Q: The target is a VRR-NUC domain-containing protein from Sphingomonadaceae, possibly just one domain of it.

Target sequence: MSEIAIQTRFRARVKMLCPAVSVVAIPNAGKRTRGAAAQVKREGLSAGFPDVMCLWSHGNDPANVEPRIAFIEFKATKGRMSENQSEWFERLARNGFDVSVQRDANEAIAWLRALGAPFLMMEAA

Starting minibinder: DEEFDDFFEDVFEDMDADDLEELLEDFKNVASSEDFYEFFSDDQLRFMKSLFFSRLDDLMEESDDEEKERLEKLNDEAEELYDRVLN

Predicted starting complex, target first:
């Protein structure tokens, strides 16, 4: 399954199962003219940064919630991490952020669930 | 709503029978949540319903008799679910 297909399936399942989580794509790729490439570099585009971030609030008390951020790099089944991707992964992990590399949408969903994202589904019942 | 509708239009066009079963099972499970209607409007649910059955009909046209029986059971389950959530 291609990287974009896995990411799309993940976004669809989050919209269904855990709509309180915001999934925000981080555009890092695409062919650009020399002028457009210079423009996005000045705007702070950083090669190898994860494909998406997931945002939600953790906590049972509406008056006392903790904001949460998790980063996901999606790869095709046999896709390899680039050097820039590996450096960003290590940097984010070292700074205490939740970050993962995911080759399967269902595994990515399971990872979010393990992080405590507020899923609507009561699976363990 | 326009982002929701556009996204799912693309998603449903590539779904096979296994995908539709998974989606329906997910939806069945979340429909019992207290917060379900906080996140899903009637317009979104009606749009999802139309996409689901349109795709299901396309798959049934392409299927042999055994697969059609599977898809007919899925159709019955989906009609029951969408009737329940749309009142």
């Amino acid at each position: 399954m291609s990287e974009i297909a896995i990411q799309t399936r993940f976004r669809a399942r989050v919209k269904m199962l855990c709509p309180a989580v915001s999934v925000v794509a981080i555009p890092n790729a695409g062919k650009r003219t020399r002028g457009a490439a210079a423009q996005v570099k000045r705007e702070g585009l950083s090669a190898g940064f994860p494909d998406v971030m997931c945002l939600w609030s953790h906590g049972n008390d509406p008056a006392n919630v903790e904001p949460r951020i998790a980063f996901i790099e999606f790869k095709a089944t046999k896709g390899r991490m680039s050097e820039n991707q590996s450096e960003w992964f290590e940097r984010l992990a070292r700074n205490g952020f939740d970050v993962s590399v995911q080759r399967d949408a269902n595994e990515a969903i399971a990872w979010l669930r393990a992080l405590g994202a507020p899923f609507l589904m009561m699976e363990a019942a | 709503d326009e982002e929701f509708d556009d996204f799912f239009e693309d998603v449903f066009e590539d779904m096979d029978a296994d995908d539709l079963e998974e989606l329906l099972e997910d939806f069945k499970n979340v429909a019992s949540s207290e917060d379900f209607y906080e996140f899903f409007s009637d317009d979104q649910l009606r749009f999802m319903k139309s996409l689901f059955f349109s795709r299901l009909d396309d798959l049934m046209e392409e299927s042999d008799d055994e697969e059609k029986e599977r898809l007919e059971k899925l159709n019955d389950e989906a009609e029951e679910l969408y009737d329940r959530v749309l009142n």

A: All structures and binding changes here are computational predictions, not observations.

Q: Is it true that the S33Y+F39I+F40L variant binds more poorly than the starting design?

A: Yes, it is predicted to bind far more poorly. Originally, binder Ser33 rests against target Leu120, Phe39 covers target Pro19, Ala20 and Leu120, and Phe40 meets target Met16. The variant cannot be placed reliably. Shrinking the aromatic side chains may undo this hydrophobic packing, but Tyr33 could also contribute.

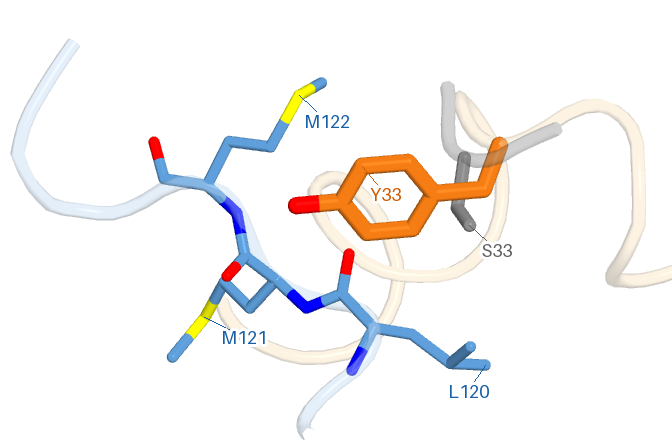
S33Y near target Leu120, Met121 and Met122, overlaid on the earlier pose, with the old side chain gray, the new one orange and target residues blue. Each close-up shows one of several predicted models, with close polar atoms joined by dashes; some don't hold up in repeat predictions, and the text doesn't count them.

Q: Suppose F40Q+M48I were introduced. What would happen to binding?

A: It would be expected to weaken sharply. Binder Phe40 and Met48 both lie against target Met16, and no dependable binding mode emerges without them. Polar glutamine and short, branched isoleucine may cover that greasy side chain poorly.

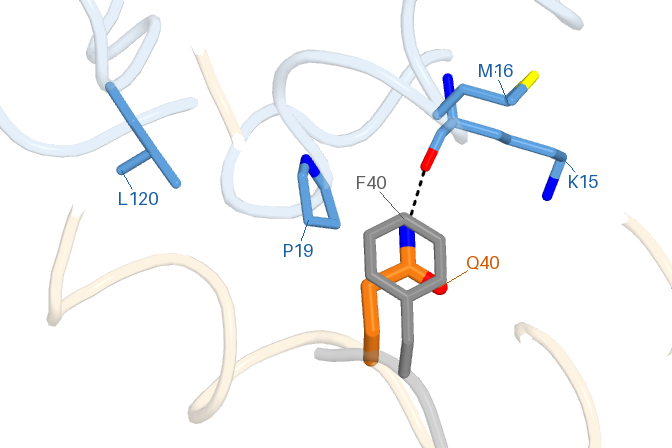
F40Q with target Lys15, Met16, Pro19 and Leu120.

Q: F8W would impair recognition of the target. True?

A: Not true; predicted recognition improves greatly, and F8W is carried forward. In the binder's first helix, Phe8 touches target Ala12, Lys15 and Met16. Trp8 keeps only Ala12 and Lys15, and binder Phe7 loses target Thr8. The contacts alone don't explain the gain, though the broader ring may cover the small alanine and the lysine's hydrocarbon stem better.

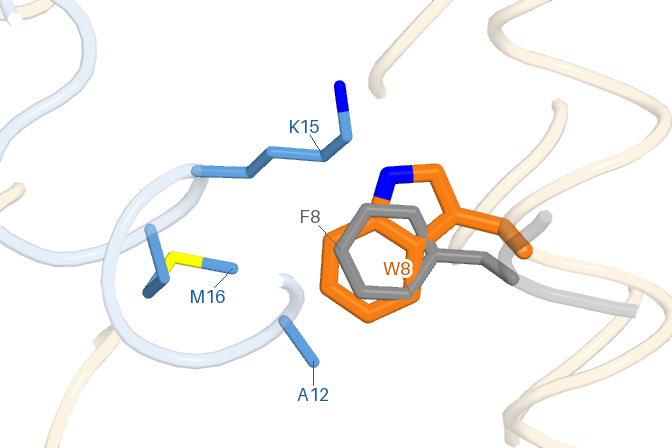
F8W with target Ala12, Lys15 and Met16.

Q: Does V11I+E22Q bind more tightly or more loosely than the best design so far?

A: More tightly in the model, so both substitutions stay. Binder Ile11 sits on target Ala12 as valine did. In the second helix, Gln22 gives up the glutamate's salt bridges to target Arg9 and Arg13 but still leans on Arg13. Binder Leu23 and Val30 now reach target Met16, and Phe40 reaches target Pro19. Closer packing may outweigh the lost charge pairing, though neither substitution can be credited alone.

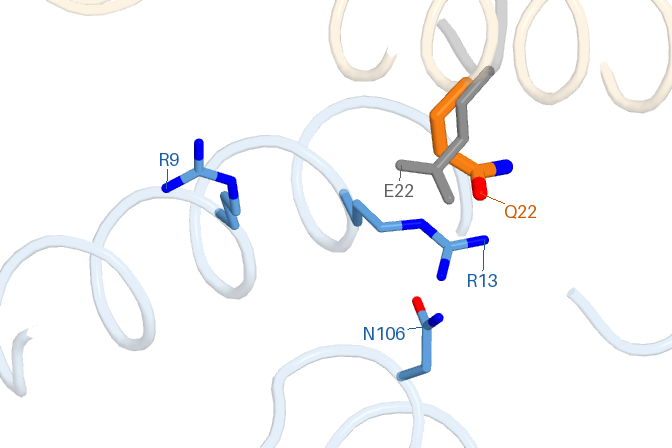
E22Q with target Arg9, Arg13 and Asn106.

Q: Would W8Y+F27W+N29M strengthen the binder's grip?

A: No, the predicted grip is much weaker. Binder Tyr8 hydrogen-bonds to the backbone of target Ala12 but loses Lys15. Trp27 and Met29 keep their predecessors' partners, target Met16 and Met121 respectively. Binder Ile11 and Asp14 gain target Thr8 and Arg9, while Phe40 leaves target Pro19 and Met48 leaves Met16. The smaller ring at 8 or crowding at 27 could be responsible.

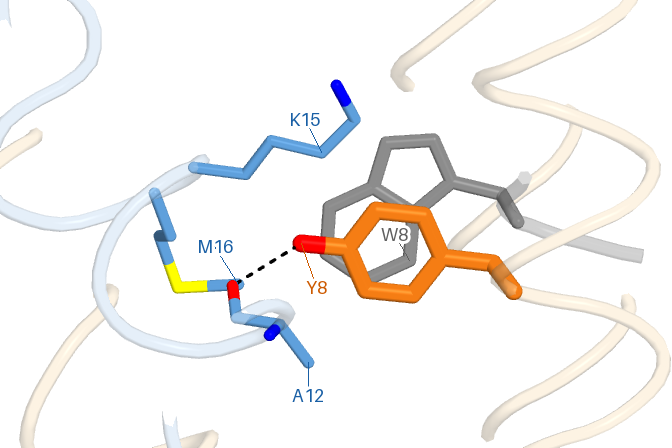
W8Y with target Ala12, Lys15 and Met16.

Q: A colleague thinks F7W+D26N binds more poorly than the best design so far. Does it?

A: Yes, according to the prediction, and it docks differently. Binder Phe7 lies on target Arg11, Ala12 and Lys15, whereas Trp7 meets Leu17, Asn106 and Ile109. Binder Asp26 pairs with target Arg13 and touches Leu17; neutral Asn26 instead hydrogen-bonds to the backbones of Met16 and Leu120 and rests on Met16 and Pro19. Either added bulk or the lost salt bridge might disfavor the earlier arrangement.

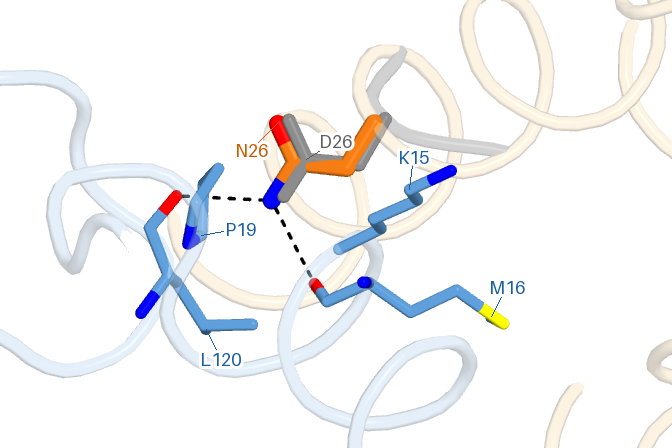
D26N with target Lys15, Met16, Pro19 and Leu120, the old binder overlaid on the new pose.

Q: What would happen with D19H+Q22W+V30T?

A: Predicted binding drops steeply, and the variant's position is uncertain. The substitutions remove binder Asp19's salt bridge to target Arg9, put a bulky ring where Gln22 meets target Arg13, and add a hydroxyl where Val30 nestles against target Met16, Leu17 and Leu120. Any of these could be costly.

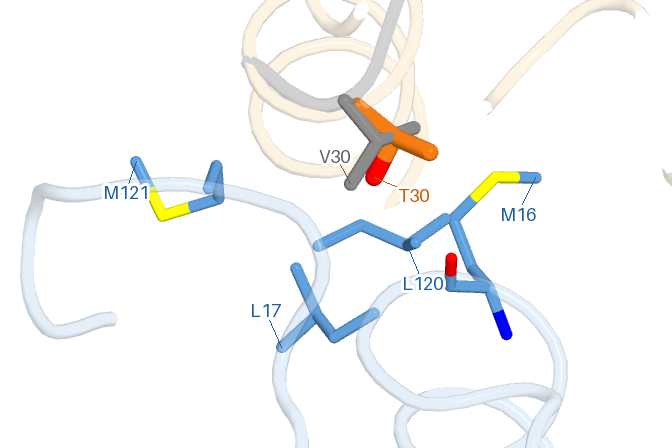
V30T with target Met16, Leu17, Leu120 and Met121, overlaid on the earlier pose.

Q: F39Y would impair recognition. True?

A: Not true; predicted recognition stays about level, and the best design so far is unchanged. In the binder's loop, Tyr39 covers target Pro19, Ala20 and Leu120 just as phenylalanine does, although neighboring Phe40 loses Pro19. The ring seems to do the work, with the hydroxyl merely tolerated.

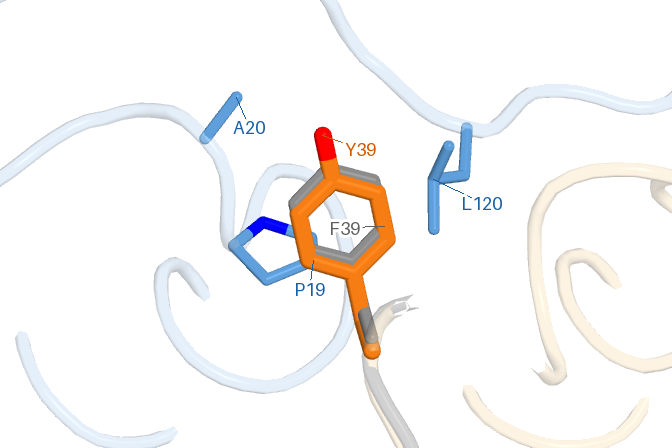
F39Y with target Pro19, Ala20 and Leu120.

Q: Does W8Q bind more tightly or more loosely than the best design so far?

A: Far more loosely, by prediction. Binder Trp8 lies across target Ala12 and Lys15, but Gln8 finds no lasting partner. The binder shifts, and its Phe7 loses target Arg11 and Ala12. This lone substitution suggests that the large ring also holds its neighbor in place.

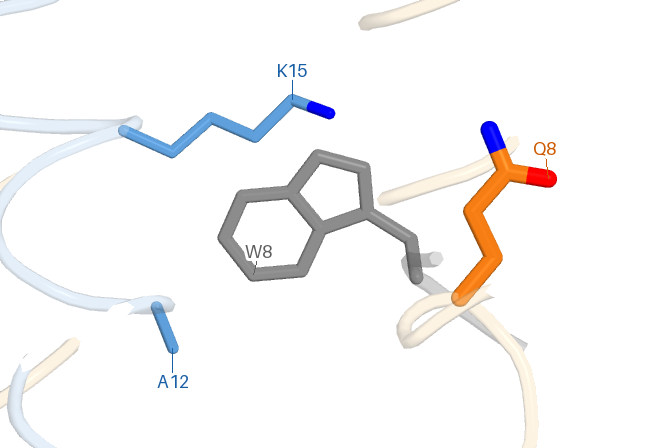
W8Q with target Ala12 and Lys15.

Q: Would D16E+F27E+M48I strengthen the grip?

A: No, the modelled grip weakens greatly, leaving no reliable pose. Binder Asp16 only grazes target Arg9, whereas Phe27 and Met48 both press on target Met16. A charge beside that methionine is a plausible cause, but M48I, now in another weakened variant, is also suspect.

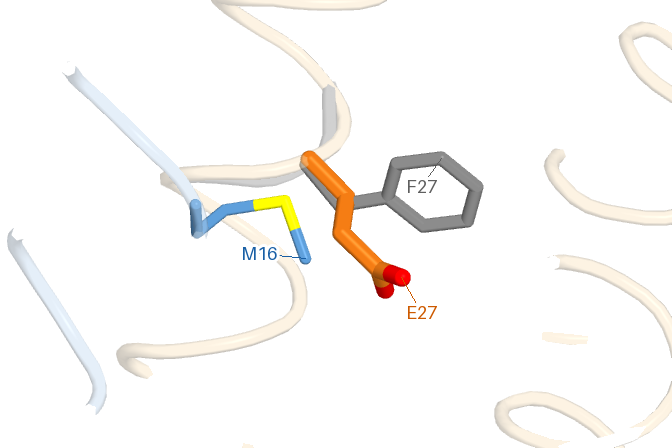
F27E with target Met16, overlaid on the earlier pose.

Q: Is it true that D16Y+S33F binds more poorly than the best design so far?

A: Yes, it is predicted to. Binder Tyr16 only brushes target Arg9, like the aspartate. Binder Ser33 touches target Leu120 and hydrogen-bonds to its backbone; Phe33 cannot supply that hydroxyl and lies on Met121 instead. Binder Ile11 and Asp14 gain target Thr8 and Arg9, but Leu23 loses target Met16 and Phe40 loses Pro19. A small polar side chain may suit position 33 better.

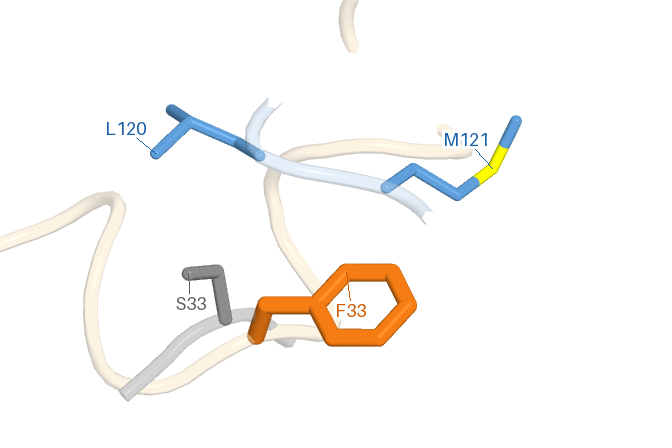
S33F with target Leu120 and Met121.

Q: Suppose Q22D+F39R were introduced. What then?

A: Binding is expected to weaken greatly. Binder Asp22, shorter than glutamine, loses steady contact with target Arg13 despite its favorable charge. Binder Arg39 hydrogen-bonds to the backbones of target Lys15 and Met16 and keeps Pro19 and Leu120, but loses Ala20. Although binder Trp8 gains target Met16, Leu23 and Met48 leave it, and Phe40 leaves Pro19. The new hydrogen bonds apparently cannot repay the lost packing.

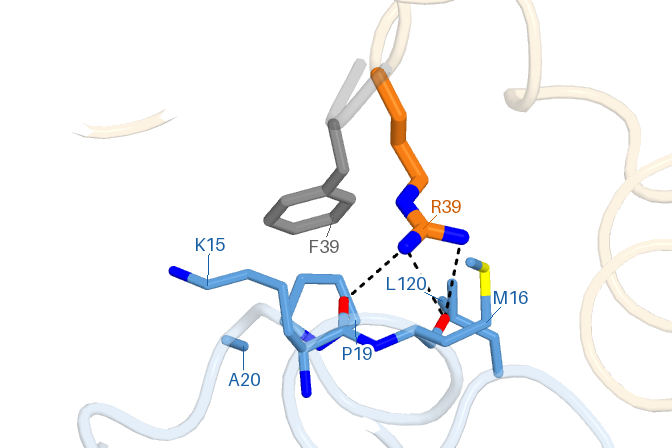
F39R with target Lys15, Met16, Pro19, Ala20 and Leu120.

Q: I11L would impair recognition. True?

A: True, predicted recognition suffers. Either side chain at binder position 11 touches target Ala12, so the contacts don't explain it. Isoleucine's branching close to the backbone may simply fit better.

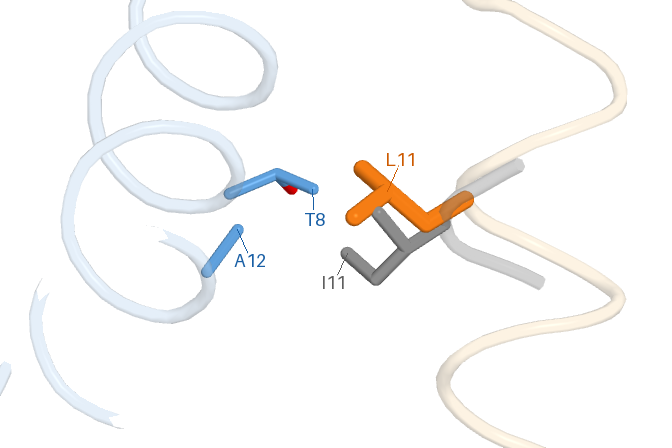
I11L with target Thr8 and Ala12.

Q: Is D26E+F27I tighter or looser than the best design so far?

A: Much looser in the prediction, with no trustworthy placement. Binder Asp26 pairs with target Arg13 and touches Leu17, while Phe27 meets target Met16. The substitutions preserve charge and hydrophobicity, so geometry may matter: glutamate reaches farther, and isoleucine is shorter and branched.

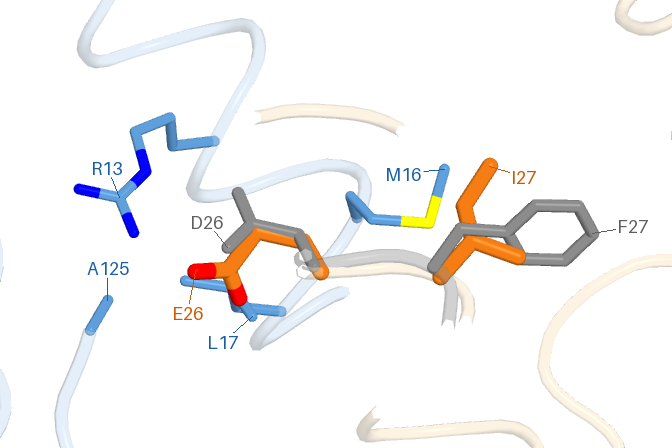
D26E and F27I with target Arg13, Met16, Leu17 and Ala125, overlaid on the earlier pose.

Q: Would F27M+D35R+F39Y strengthen the grip?

A: Yes, the predicted grip strengthens, and all three are carried forward. Binder Met27 keeps target Met16, Arg35 only skims target Leu120 as the aspartate did, and Tyr39 keeps target Pro19, Ala20 and Leu120. Binder Phe40 loses Pro19. F39Y alone made little difference, which points toward the other substitutions or the combination. Flexible methionine may fit Met16 better, but the contacts don't settle it.

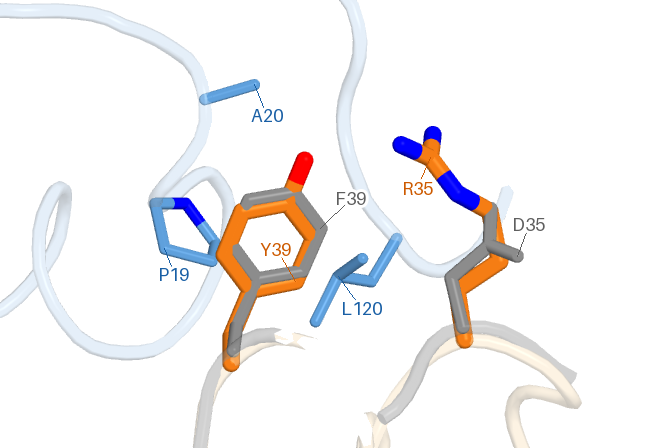
F39Y and D35R with target Pro19, Ala20 and Leu120.

Q: Does F7L bind more poorly than the best design so far, as my colleague thinks?

A: Yes, its computed binding is weaker. Binder Phe7 spans target Arg11, Ala12 and Lys15, while Leu7 misses Ala12. The flat ring probably covers this stretch of helix more fully.

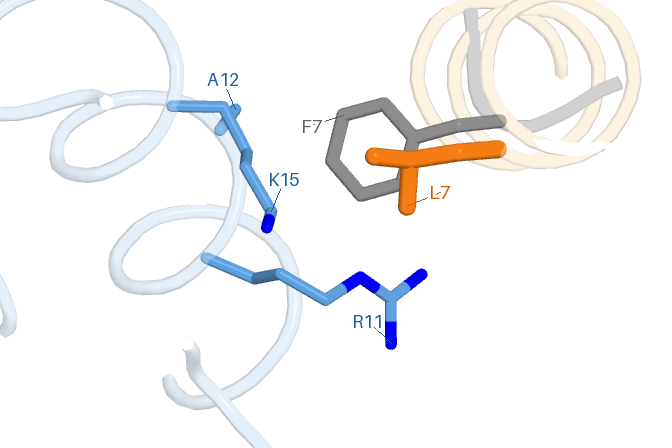
F7L with target Arg11, Ala12 and Lys15.

Q: What would F7L+I11S+D16S do to binding?

A: It is predicted to weaken it greatly. Binder Leu7 here touches target Thr8, Arg11, Ala12 and Lys15, but Ser11 scarcely reaches Ala12 or its neighbors. Binder Asp16 forms a salt bridge with target Arg9 in the best design so far, and Ser16 loses it. Binder Trp8 trades target Lys15 for Met16, Gln22 leaves Arg13 and Val30 leaves Met16, while binder Phe36 and Phe40 gain target Leu120 and Lys15. The loss exceeds that of F7L alone, suggesting that the serines add to it.

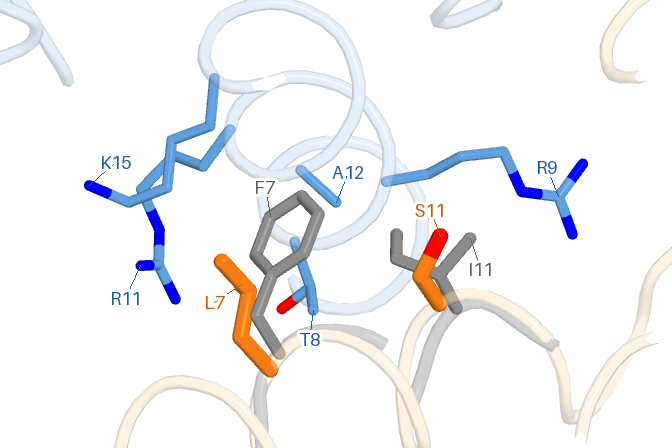
F7L and I11S with target Thr8, Arg9, Arg11, Ala12 and Lys15, the old binder overlaid on the new pose.

Q: Which design is best overall?

A: The one carrying F8W+V11I+E22Q+F27M+D35R+F39Y. Its interface is modelled with confidence, and it is predicted to bind far better than the start.

Final sequence: DEEFDDFWEDIFEDMDADDLEQLLEDMKNVASSERFYEYFSDDQLRFMKSLFFSRLDDLMEESDDEEKERLEKLNDEAEELYDRVLN

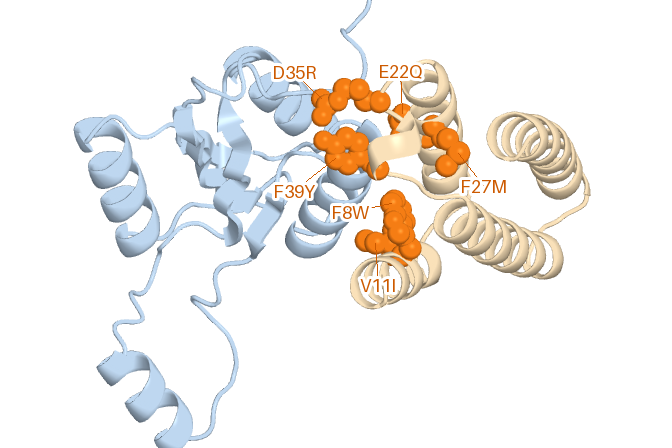
The final complex, with the target pale blue, the binder pale orange and side chains that differ from the start as orange spheres.

Q: What does this target want from a binder?

A: The predictions favor broad hydrophobic cover around target Ala12, Lys15 and Met16. The clearest preferences are binder Trp8 over phenylalanine or glutamine, Phe7 over leucine, and Ile11 over leucine. Binder Leu23, Met27, Val30, Phe40 and Met48 surround target Met16, and either phenylalanine or tyrosine at 39 suits target Pro19, Ala20 and Leu120.

At the edges, the favored design pairs binder Asp16 and Asp19 with target Arg9, and Asp26 with Arg13, while position 22 can be neutral glutamine. Binder Ser33 hydrogen-bonds to the backbone of target Leu120.

The predictions argue against shrinking the rings at binder positions 7 and 8. More tentatively, since these substitutions came in combinations, they discourage polar side chains around target Met16, isoleucine at binder 27 or 48, bulk at 33, replacing Asp26, and trading hydrophobic packing for extra hydrogen bonds.